Designing a nanobody against an Algoriphagus MoaD/ThiS family protein

The target is a MoaD/ThiS family protein from Algoriphagus.

Target sequence: MPHTIHIKAFGMVAETIGSDSLEMENPGSSEALKQQLFKQFPGLKSMKFSLALDKKMIQSDTDISQGKEIALLPPFSGG

Starting nanobody, numbered sequentially along the chain: QVQLQESGGGLVQAGGSLRLSCAASEHIVNPKEAGWFRQAPGKEREFVAAITVEFSIRYYADSVKGRFTISRDNAKRTQYLQMSSLKPEDTAVYYCAASTEKINVFRLESYAYWGQGTQVTVSS

Co-folded model of the target and the binder:
Amino acid sequence: MPHTIHIKAFGMVAETIGSDSLEMENPGSSEALKQQLFKQFPGLKSMKFSLALDKKMIQSDTDISQGKEIALLPPFSGG
Amino acid sequence: QVQLQESGGGLVQAGGSLRLSCAASEHIVNPKEAGWFRQAPGKEREFVAAITVEFSIRYYADSVKGRFTISRDNAKRTQYLQMSSLKPEDTAVYYCAASTEKINVFRLESYAYWGQGTQVTVSS
């Protein structure tokens, strides 16, 4: 049974997506998630933003299969 | 000719559930985005939910998050809106929409195909 992961977006990232939240099938890794988001929202490819998995910043490709929420944070978000 | 056909609307008590269906004509070739909108009396048509055919990315209006679930059966060319924990504020005519192009799913003017609407009435 596939499970979903919530995406929360902030600032200019939310403006580019057109929403501060969306839901998708959890692809299992943060890199796969980024690539799917880039395909859906090409404007994100030119943006700098950070990811937080369940409120913890992640800096590299991370196993997100147990995660519930990814936050997409624009620069200077305190982390 | 009807290109999108909604069904499943009706009268339901607050706290209840309904499932809306929307069958798409085969004349809508290679759909990319599917959406649901609603219009309450005296209000403008507003976004409810959308799903992408690729990756099944789902979007919800804040007012329905956690209560409504959008899905699509691509083989049946049918999109669904499962509505749970219904409130009187959900009373509206619900419209399905579809696009054969990738669009801003929140903008009703971007969808090329629309159903005629189905009434959902939630009594207290």
């Amino acid at each position: 049974m596939p499970h979903t992961i919530h995406i929360k977006a902030f600032g200019m990232v939310a403006e580019t997506i057109g929403s501060d939240s969306l839901e998708m099938e959890n692809p299992g890794s943060s890199e796969a998630l980024k690539q799917q988001l880039f395909k859906q929202f090409p404007g994100l490819k030119s943006m700098k933003f950070s990811l937080a998995l369940d409120k913890k910043m992640i800096q590299s490709d991370t196993d997100i299969s147990q995660g519930k929420e990814i936050a997409l944070l624009p620069p200077f978000s305190g982390g | 000719q009807v290109q999108l056909q909604e069904s499943g609307g009706g009268l339901v008590q607050a706290g209840g559930s309904l499932r809306l269906s929307c069958a798409a004509s085969e004349h809508i070739v290679n759909p990319k985005e599917a959406g649901w909108f609603r219009q309450a009396p005296g209000k403008e048509r507003e976004f409810v939910a959308a799903i992408t055919v690729e990756f099944s990315i789902r979007y919800y209006a804040d007012s329905v998050k956690g209560r409504f679930t959008i899905s699509r059966d691509n083989a049946k060319r049918t999109q669904y809106l499962q509505m749970s924990s219904l409130k009187p504020e959900d009373t509206a005519v619900y419209y399905c929409a579809a696009s054969t192009e990738k669009i801003n799913v929140f903008r009703l003017e971007s969808y090329a195909y629309w159903g005629q609407g189905t009434q959902v009435t939630v009594s207290s």

Every structure and effect described here comes from computational prediction, and none has been measured.

Round 1 is R58V, and with it the modelled complex appears less stable than that of the starting nanobody, our first working design. Binder Arg58, in CDR2, makes a backbone-to-backbone hydrogen bond with Glu23 on a target strand. With valine, the binder can no longer be placed confidently. Valine has the same backbone groups and usually suits strands, so the arginine side chain may contribute something the contacts don't show.

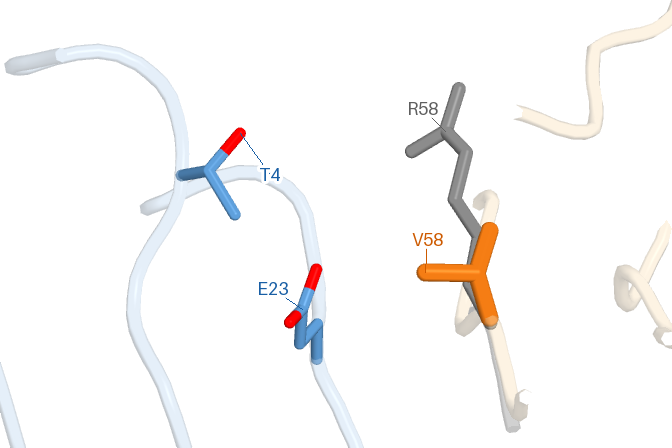
Close-up of R58V with target Thr4 and Glu23, showing the old side chain in gray, the new one in orange and the target's residues in blue. Here and below, any dashes link polar atoms that lie close in one sampled model; the text counts only contacts that most of the models share.

Round 2 tries E33L, which probably makes little difference to binding. Binder Glu33, in CDR1, only grazes target Gln40, and leucine finds no consistent partner. There seems to be little to lose here at this stage, and no surface for a greasy side chain to use. Glu33 stays.

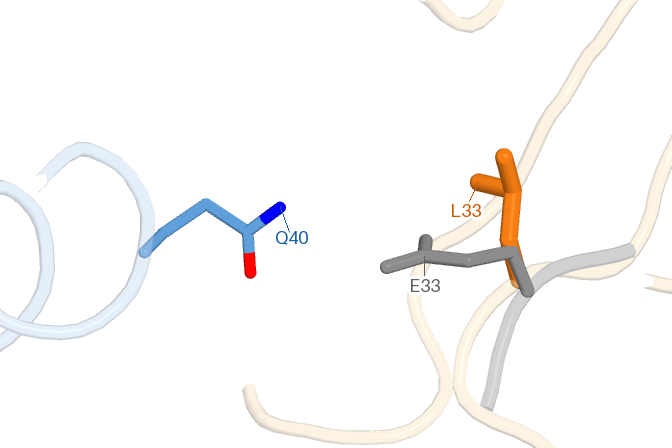
Close-up of E33L with target Gln40.

Round 3 is I57H, and the model says it weakens the interface. Binder Ile57, in CDR2, rests against target Leu22 and Gln40, bridging a strand and a helix. Histidine leaves the binding pose uncertain. Its ring nitrogens need hydrogen-bond partners, which a partly hydrophobic site may not supply.

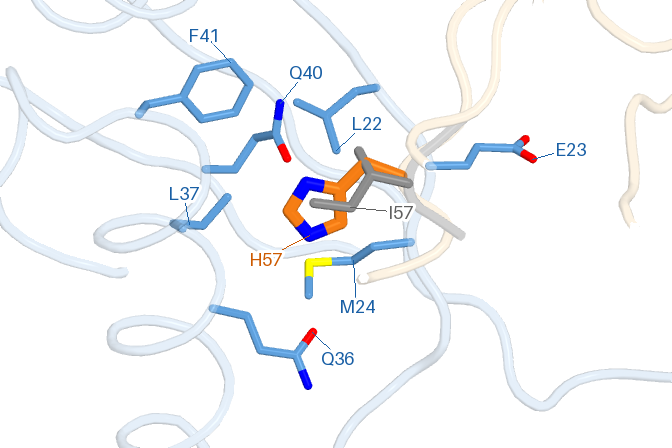
Close-up of I57H with target Leu22, Glu23, Met24, Gln36, Leu37, Gln40 and Phe41.

In round 4, if R58N were made, binding would probably be compromised. As with valine, no reliable pose remains in which to look for the binder's backbone bond to target Glu23. A short nonpolar residue and a short polar one both fall behind arginine, so its length or positive charge could matter, though the contacts can't say which.

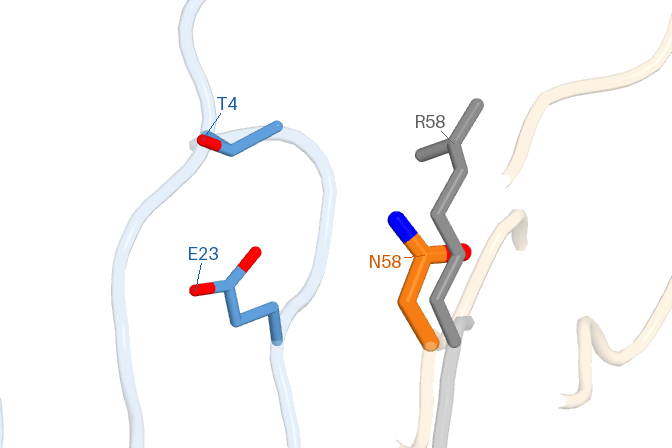
Close-up of R58N with target Thr4 and Glu23.

Round 5 brings Y59E, under which predicted binding is about the same. Binder Tyr59, in CDR2, lies against target Leu22 and Phe41, while glutamate keeps only Leu22. Elsewhere, binder Glu33 gains a hydrogen bond to target Gln40, and binder Ile57 reaches target Met24. Those gains may offset the missing ring. The working design keeps tyrosine.

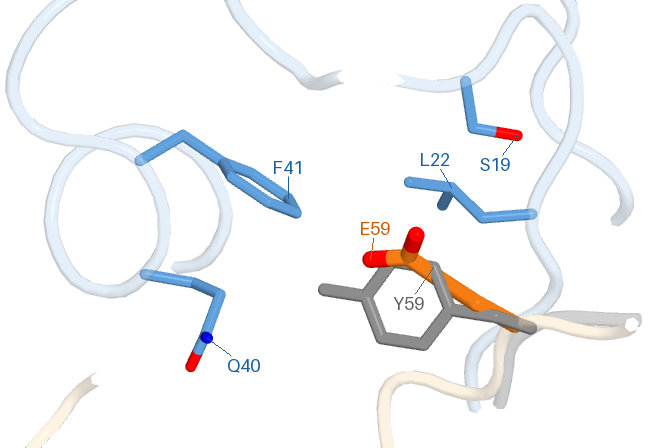
Close-up of Y59E with target Ser19, Leu22, Gln40 and Phe41.

In round 6, with I57E in place, the target is predicted to be engaged less well than by the working design. Isoleucine's packing against target Leu22 and Gln40 gives way to an uncertain pose. A carboxylate is costly to pull out of water, and neither of those residues offers a positive charge in return.

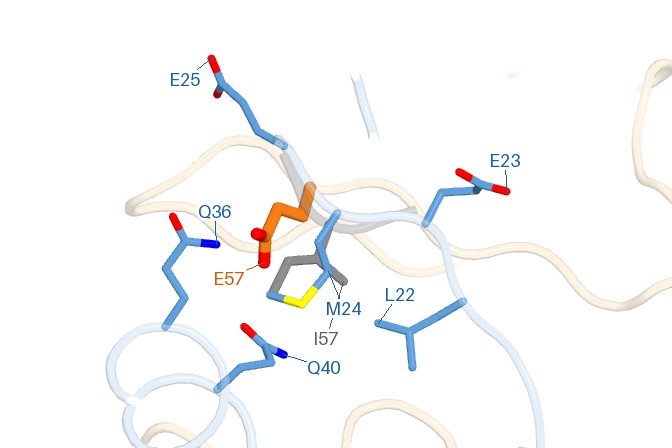
Close-up of I57E with target Leu22, Glu23, Met24, Glu25, Gln36 and Gln40.

Round 7 is I57N, and the modelled complex appears less stable than the working design's. Again the binder has no dependable placement, where isoleucine sat against target Leu22 and Gln40. Asparagine is neutral and close to isoleucine in size, so neither charge nor bulk explains all the losses here. Polarity is what histidine, glutamate and asparagine share, and the site probably favors a nonpolar side chain.

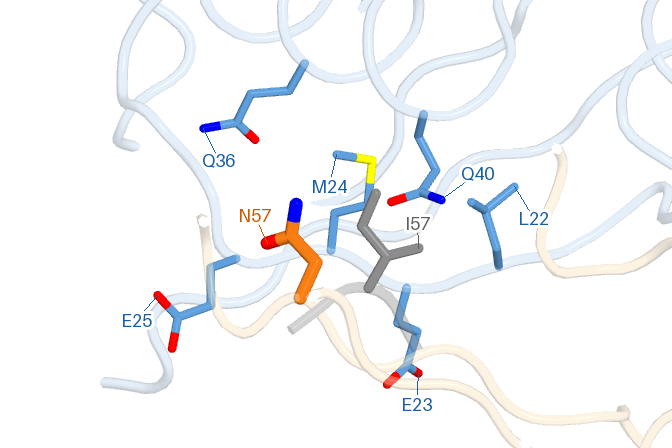
Close-up of I57N with target Leu22, Glu23, Met24, Glu25, Gln36 and Gln40.

Round 8 tries S56R, which probably leaves binding much as it is. Binder Ser56, in CDR2, only brushes target Glu23 and Met24, and arginine does the same. It forms no salt bridge despite the nearby acid. A long, flexible side chain can presumably turn toward solvent here, and the change is not kept.

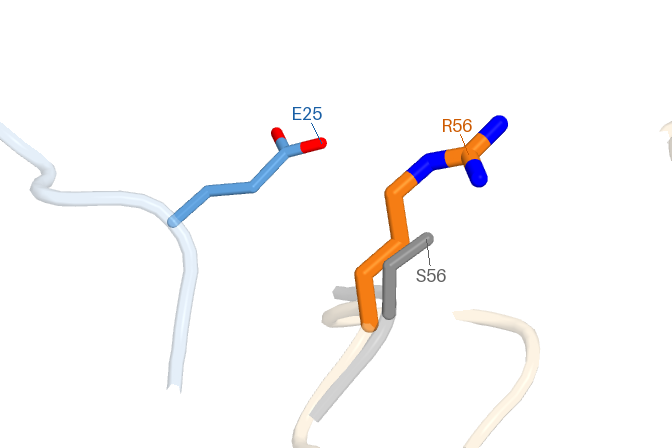
Close-up of S56R with target Glu25.

Round 9 is I57F, and the model says it strengthens the interface. Where isoleucine meets target Leu22 and Gln40, phenylalanine lies against Met24, Gln36, Leu37, Gln40 and Phe41. The larger ring appears to fill more of the space between strand and helix, reaching hydrophobic side chains without the polar atoms that histidine brings. Phe57 joins the working design.

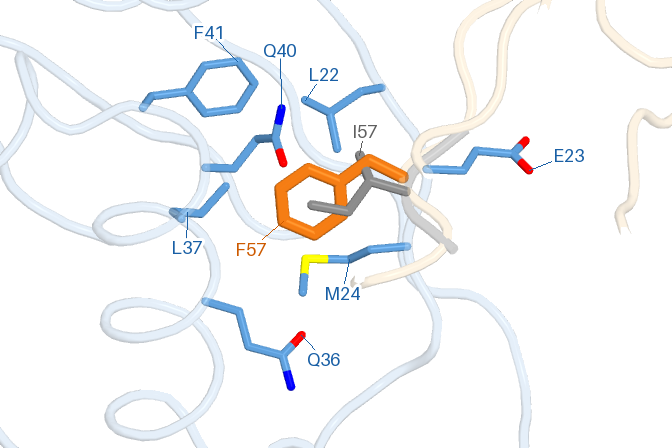
Close-up of I57F with target Leu22, Glu23, Met24, Gln36, Leu37, Gln40 and Phe41.

In round 10, if Y59T were made, binding would probably be little changed. In the current working design, binder Tyr59 sits against target Ser19 and Leu22. Threonine keeps Leu22 and hydrogen-bonds to Ser19 and the backbone of Ser21. Binder Glu33 and Arg58 also gain hydrogen bonds, to target Gln40 and Thr4 respectively, and binder Phe57 reaches target Ile7, while binder Tyr60 loses its contact with target Glu23. New hydrogen bonds need not bring a net gain, since they replace bonds to water. Tyr59 stays.

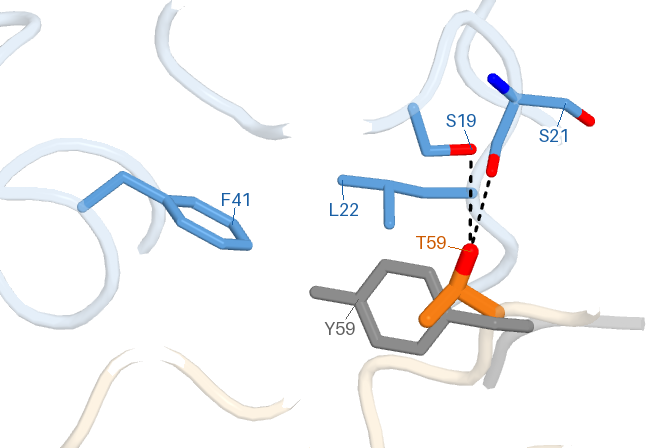
Close-up of Y59T with target Ser19, Ser21, Leu22 and Phe41.

Round 11 brings F106H, under which predicted binding is better. Binder Phe106, in CDR3, rests on Ser19 in a target loop. Histidine keeps that contact and adds a hydrogen bond to the backbone of target Gly18, while binder Glu33 gains one to target Gln40. A loop of small residues leaves its backbone accessible, which plausibly suits a ring that can both pack and hydrogen-bond. His106 is carried forward.

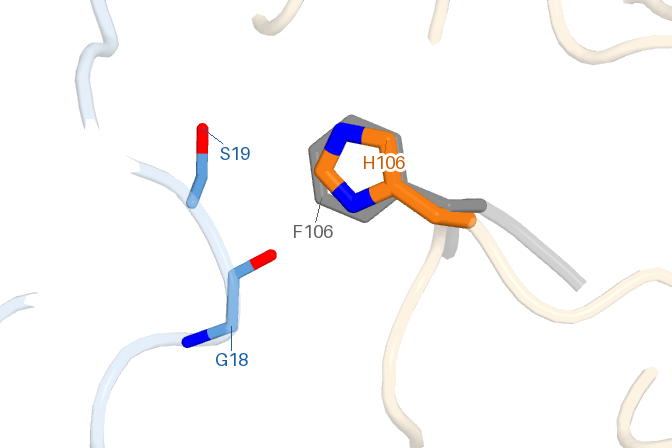
Close-up of F106H with target Gly18 and Ser19.

In round 12, with Y59F in place, the target is predicted to be engaged better than by the working design. Both rings lie against target Ser19 and Leu22, so the contacts don't explain the gain. The only chemical difference is tyrosine's hydroxyl, which may be partly buried without a good partner. The working design now carries I57F+Y59F+F106H.

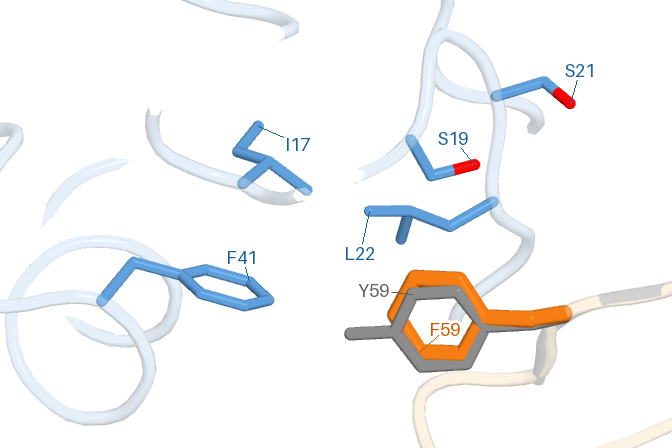
Close-up of Y59F with target Ile17, Ser19, Ser21, Leu22 and Phe41.

Round 13 is S56I, and the modelled complex appears less stable than the working design's. Like serine, isoleucine only skims target Glu23 and Met24, and it also brushes Glu25. The larger differences are among its neighbors. Binder Glu54 loses its packing and salt bridge with target Lys39, and binder Phe57 loses target Phe41, although binder Arg58 now leans on target Glu23. Since arginine is tolerated here in round 8, size is an unlikely cause. Isoleucine's branching next to the backbone may shift CDR2. Ser56 stays.

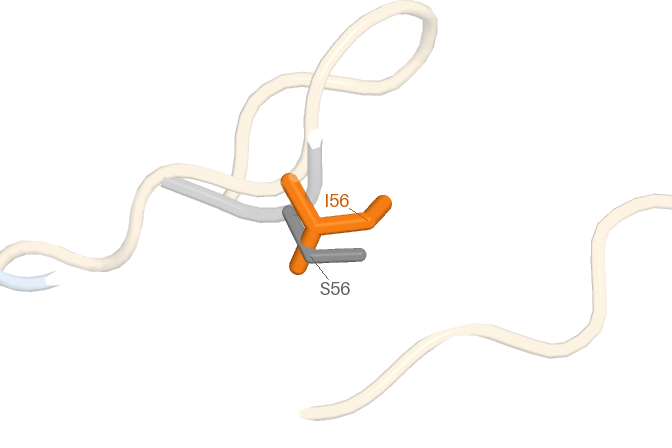
Close-up of S56I, with no target residue near enough to be drawn.

Round 14 tries the reversal F57I, which probably makes little difference to binding. By now binder Phe57 touches target Leu22 as well as Met24, Gln36, Leu37, Gln40 and Phe41. Isoleucine keeps Leu22, Met24 and Gln40 and gives up the rest. That tempers the lesson of round 9: with Phe59 and His106 present, the smaller hydrophobic residue seems sufficient, for reasons the contacts leave open. With no gain from switching, Phe57 stays.

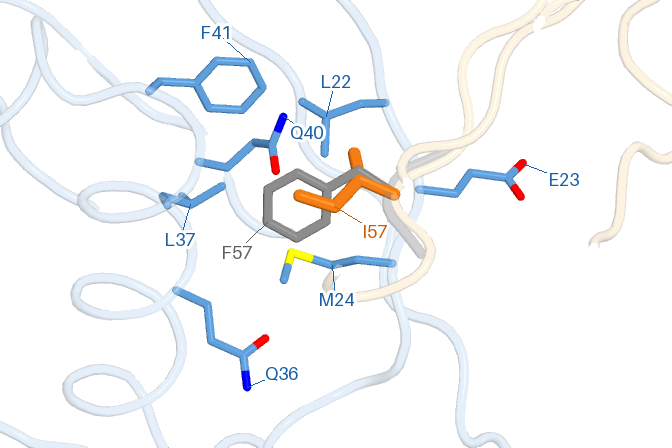
Close-up of F57I with target Leu22, Glu23, Met24, Gln36, Leu37, Gln40 and Phe41.

Round 15 is F59L, and the model says it weakens the interface greatly. Binder Phe59 covers target Ser19 and Leu22, whereas leucine holds only Leu22. Binder Tyr60 also comes away from target Glu23 and binder Lys102 stops packing against target Gln40, while binder Arg58 gains contact with Glu23. Hydrophobicity alone is apparently not enough, and the flat ring may help seat its neighbors. Still, glutamate and threonine roughly match tyrosine in earlier designs, so a ring is not a universal requirement. Phe59 stays.

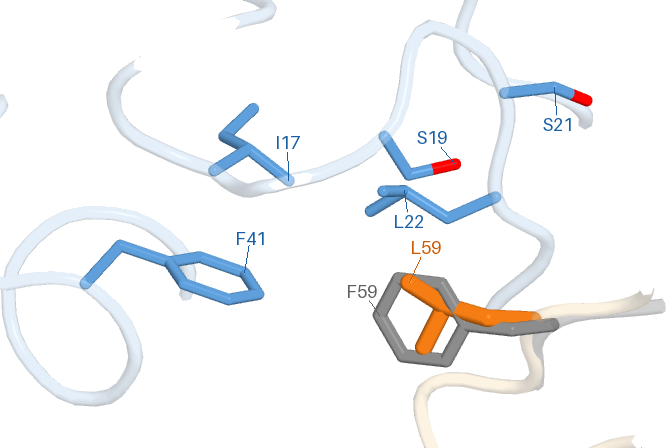
Close-up of F59L with target Ile17, Ser19, Ser21, Leu22 and Phe41.

In round 16, if the reversal H106F were made, binding would probably be compromised. Phenylalanine sits against target Gly18 and Ser19 but cannot make histidine's hydrogen bond to the Gly18 backbone. Binder Phe57 also loses touch with target Phe41. Histidine comes out ahead in both directions of this swap, which supports the idea that the hydrogen bond matters. His106 stays.

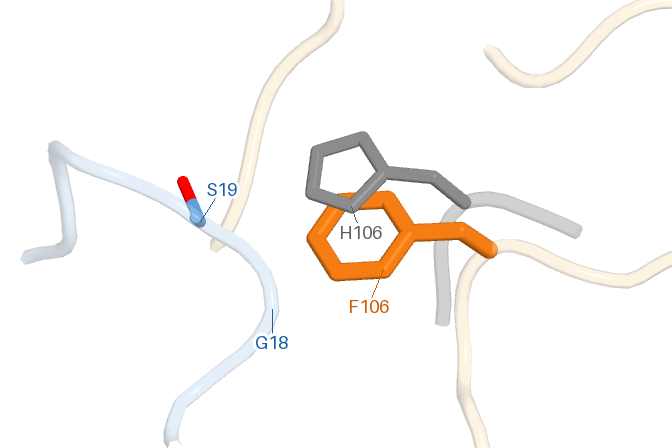
Close-up of H106F with target Gly18 and Ser19.

Round 17 brings F59S, under which predicted binding is far worse. Serine only grazes target Ser19, Ser21 and Leu22, where phenylalanine packs against Ser19 and Leu22, and binder Phe57 loses Leu22 too. Serine does not reproduce the hydrogen bonds seen with threonine, so it seems to give up the ring's packing with nothing in exchange. The change is not kept.

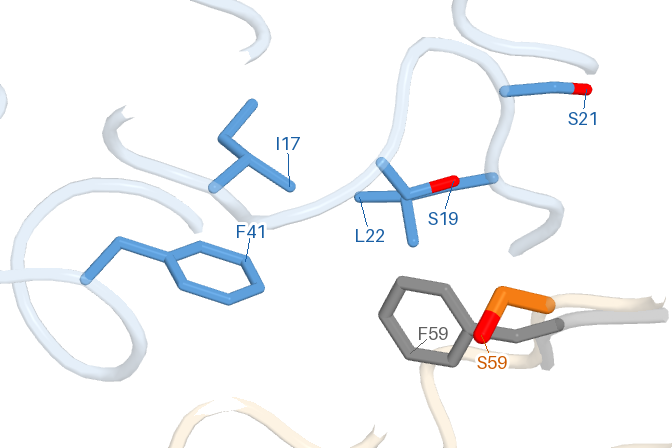
Close-up of F59S with target Ile17, Ser19, Ser21, Leu22 and Phe41.

The best design overall carries I57F+Y59F+F106H. It is predicted to bind far better than the starting nanobody, and its interface is modelled with confidence.

Final sequence: QVQLQESGGGLVQAGGSLRLSCAASEHIVNPKEAGWFRQAPGKEREFVAAITVEFSFRFYADSVKGRFTISRDNAKRTQYLQMSSLKPEDTAVYYCAASTEKINVHRLESYAYWGQGTQVTVSS

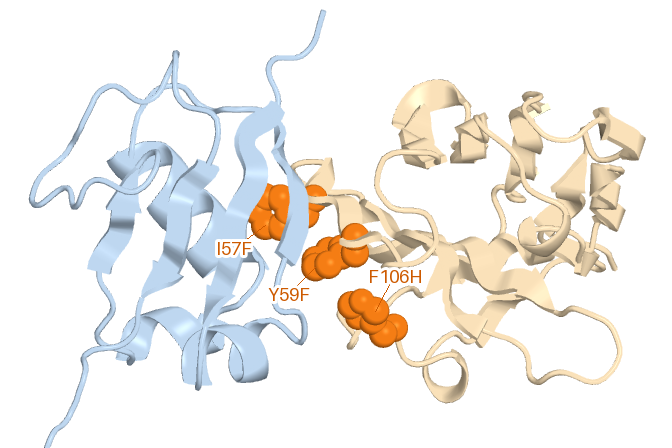
The whole final complex, with the target in pale blue, the binder in pale orange and the side chains that differ from the start as orange spheres.

The predictions favor a binder whose CDR2 runs along the target's Ser21 to Met24 strand and reaches across to the helix bearing Gln36 to Gln40. Binder position 57, between the two, wants a nonpolar side chain. Phenylalanine covers the most surface, isoleucine does about as well in the final setting, and histidine, glutamate and asparagine all fare worse. Position 58 pairs its backbone with target Glu23 and favors arginine over valine or asparagine. At position 59, over target Ser19 and Leu22, phenylalanine is preferred to tyrosine, and leucine or serine carries a large predicted cost. In CDR3, position 106 favors histidine, which can hydrogen-bond to the target's Gly18 backbone. Position 56 is best left as serine, since arginine adds nothing and isoleucine is predicted to hurt.

Around this core, the final model has binder Glu33 and Thr52 meeting target Gln40, binder Glu54 in a salt bridge with target Lys39, and binder Phe55 against target Gln36 and Lys39. Binder Lys102 hydrogen-bonds to the target's Lys39 backbone and rests on Gln40, while framework residues Tyr60 and Lys65 reach target Glu23 and Ser21. Of these binder positions only 33 is varied, and leucine brings no gain there, so their individual worth is uncertain. Overall, the predictions favor nonpolar packing around target Leu22 and Met24, polar partners for the accessible backbone nearby, and avoiding changes that pull neighboring CDR2 residues off the target.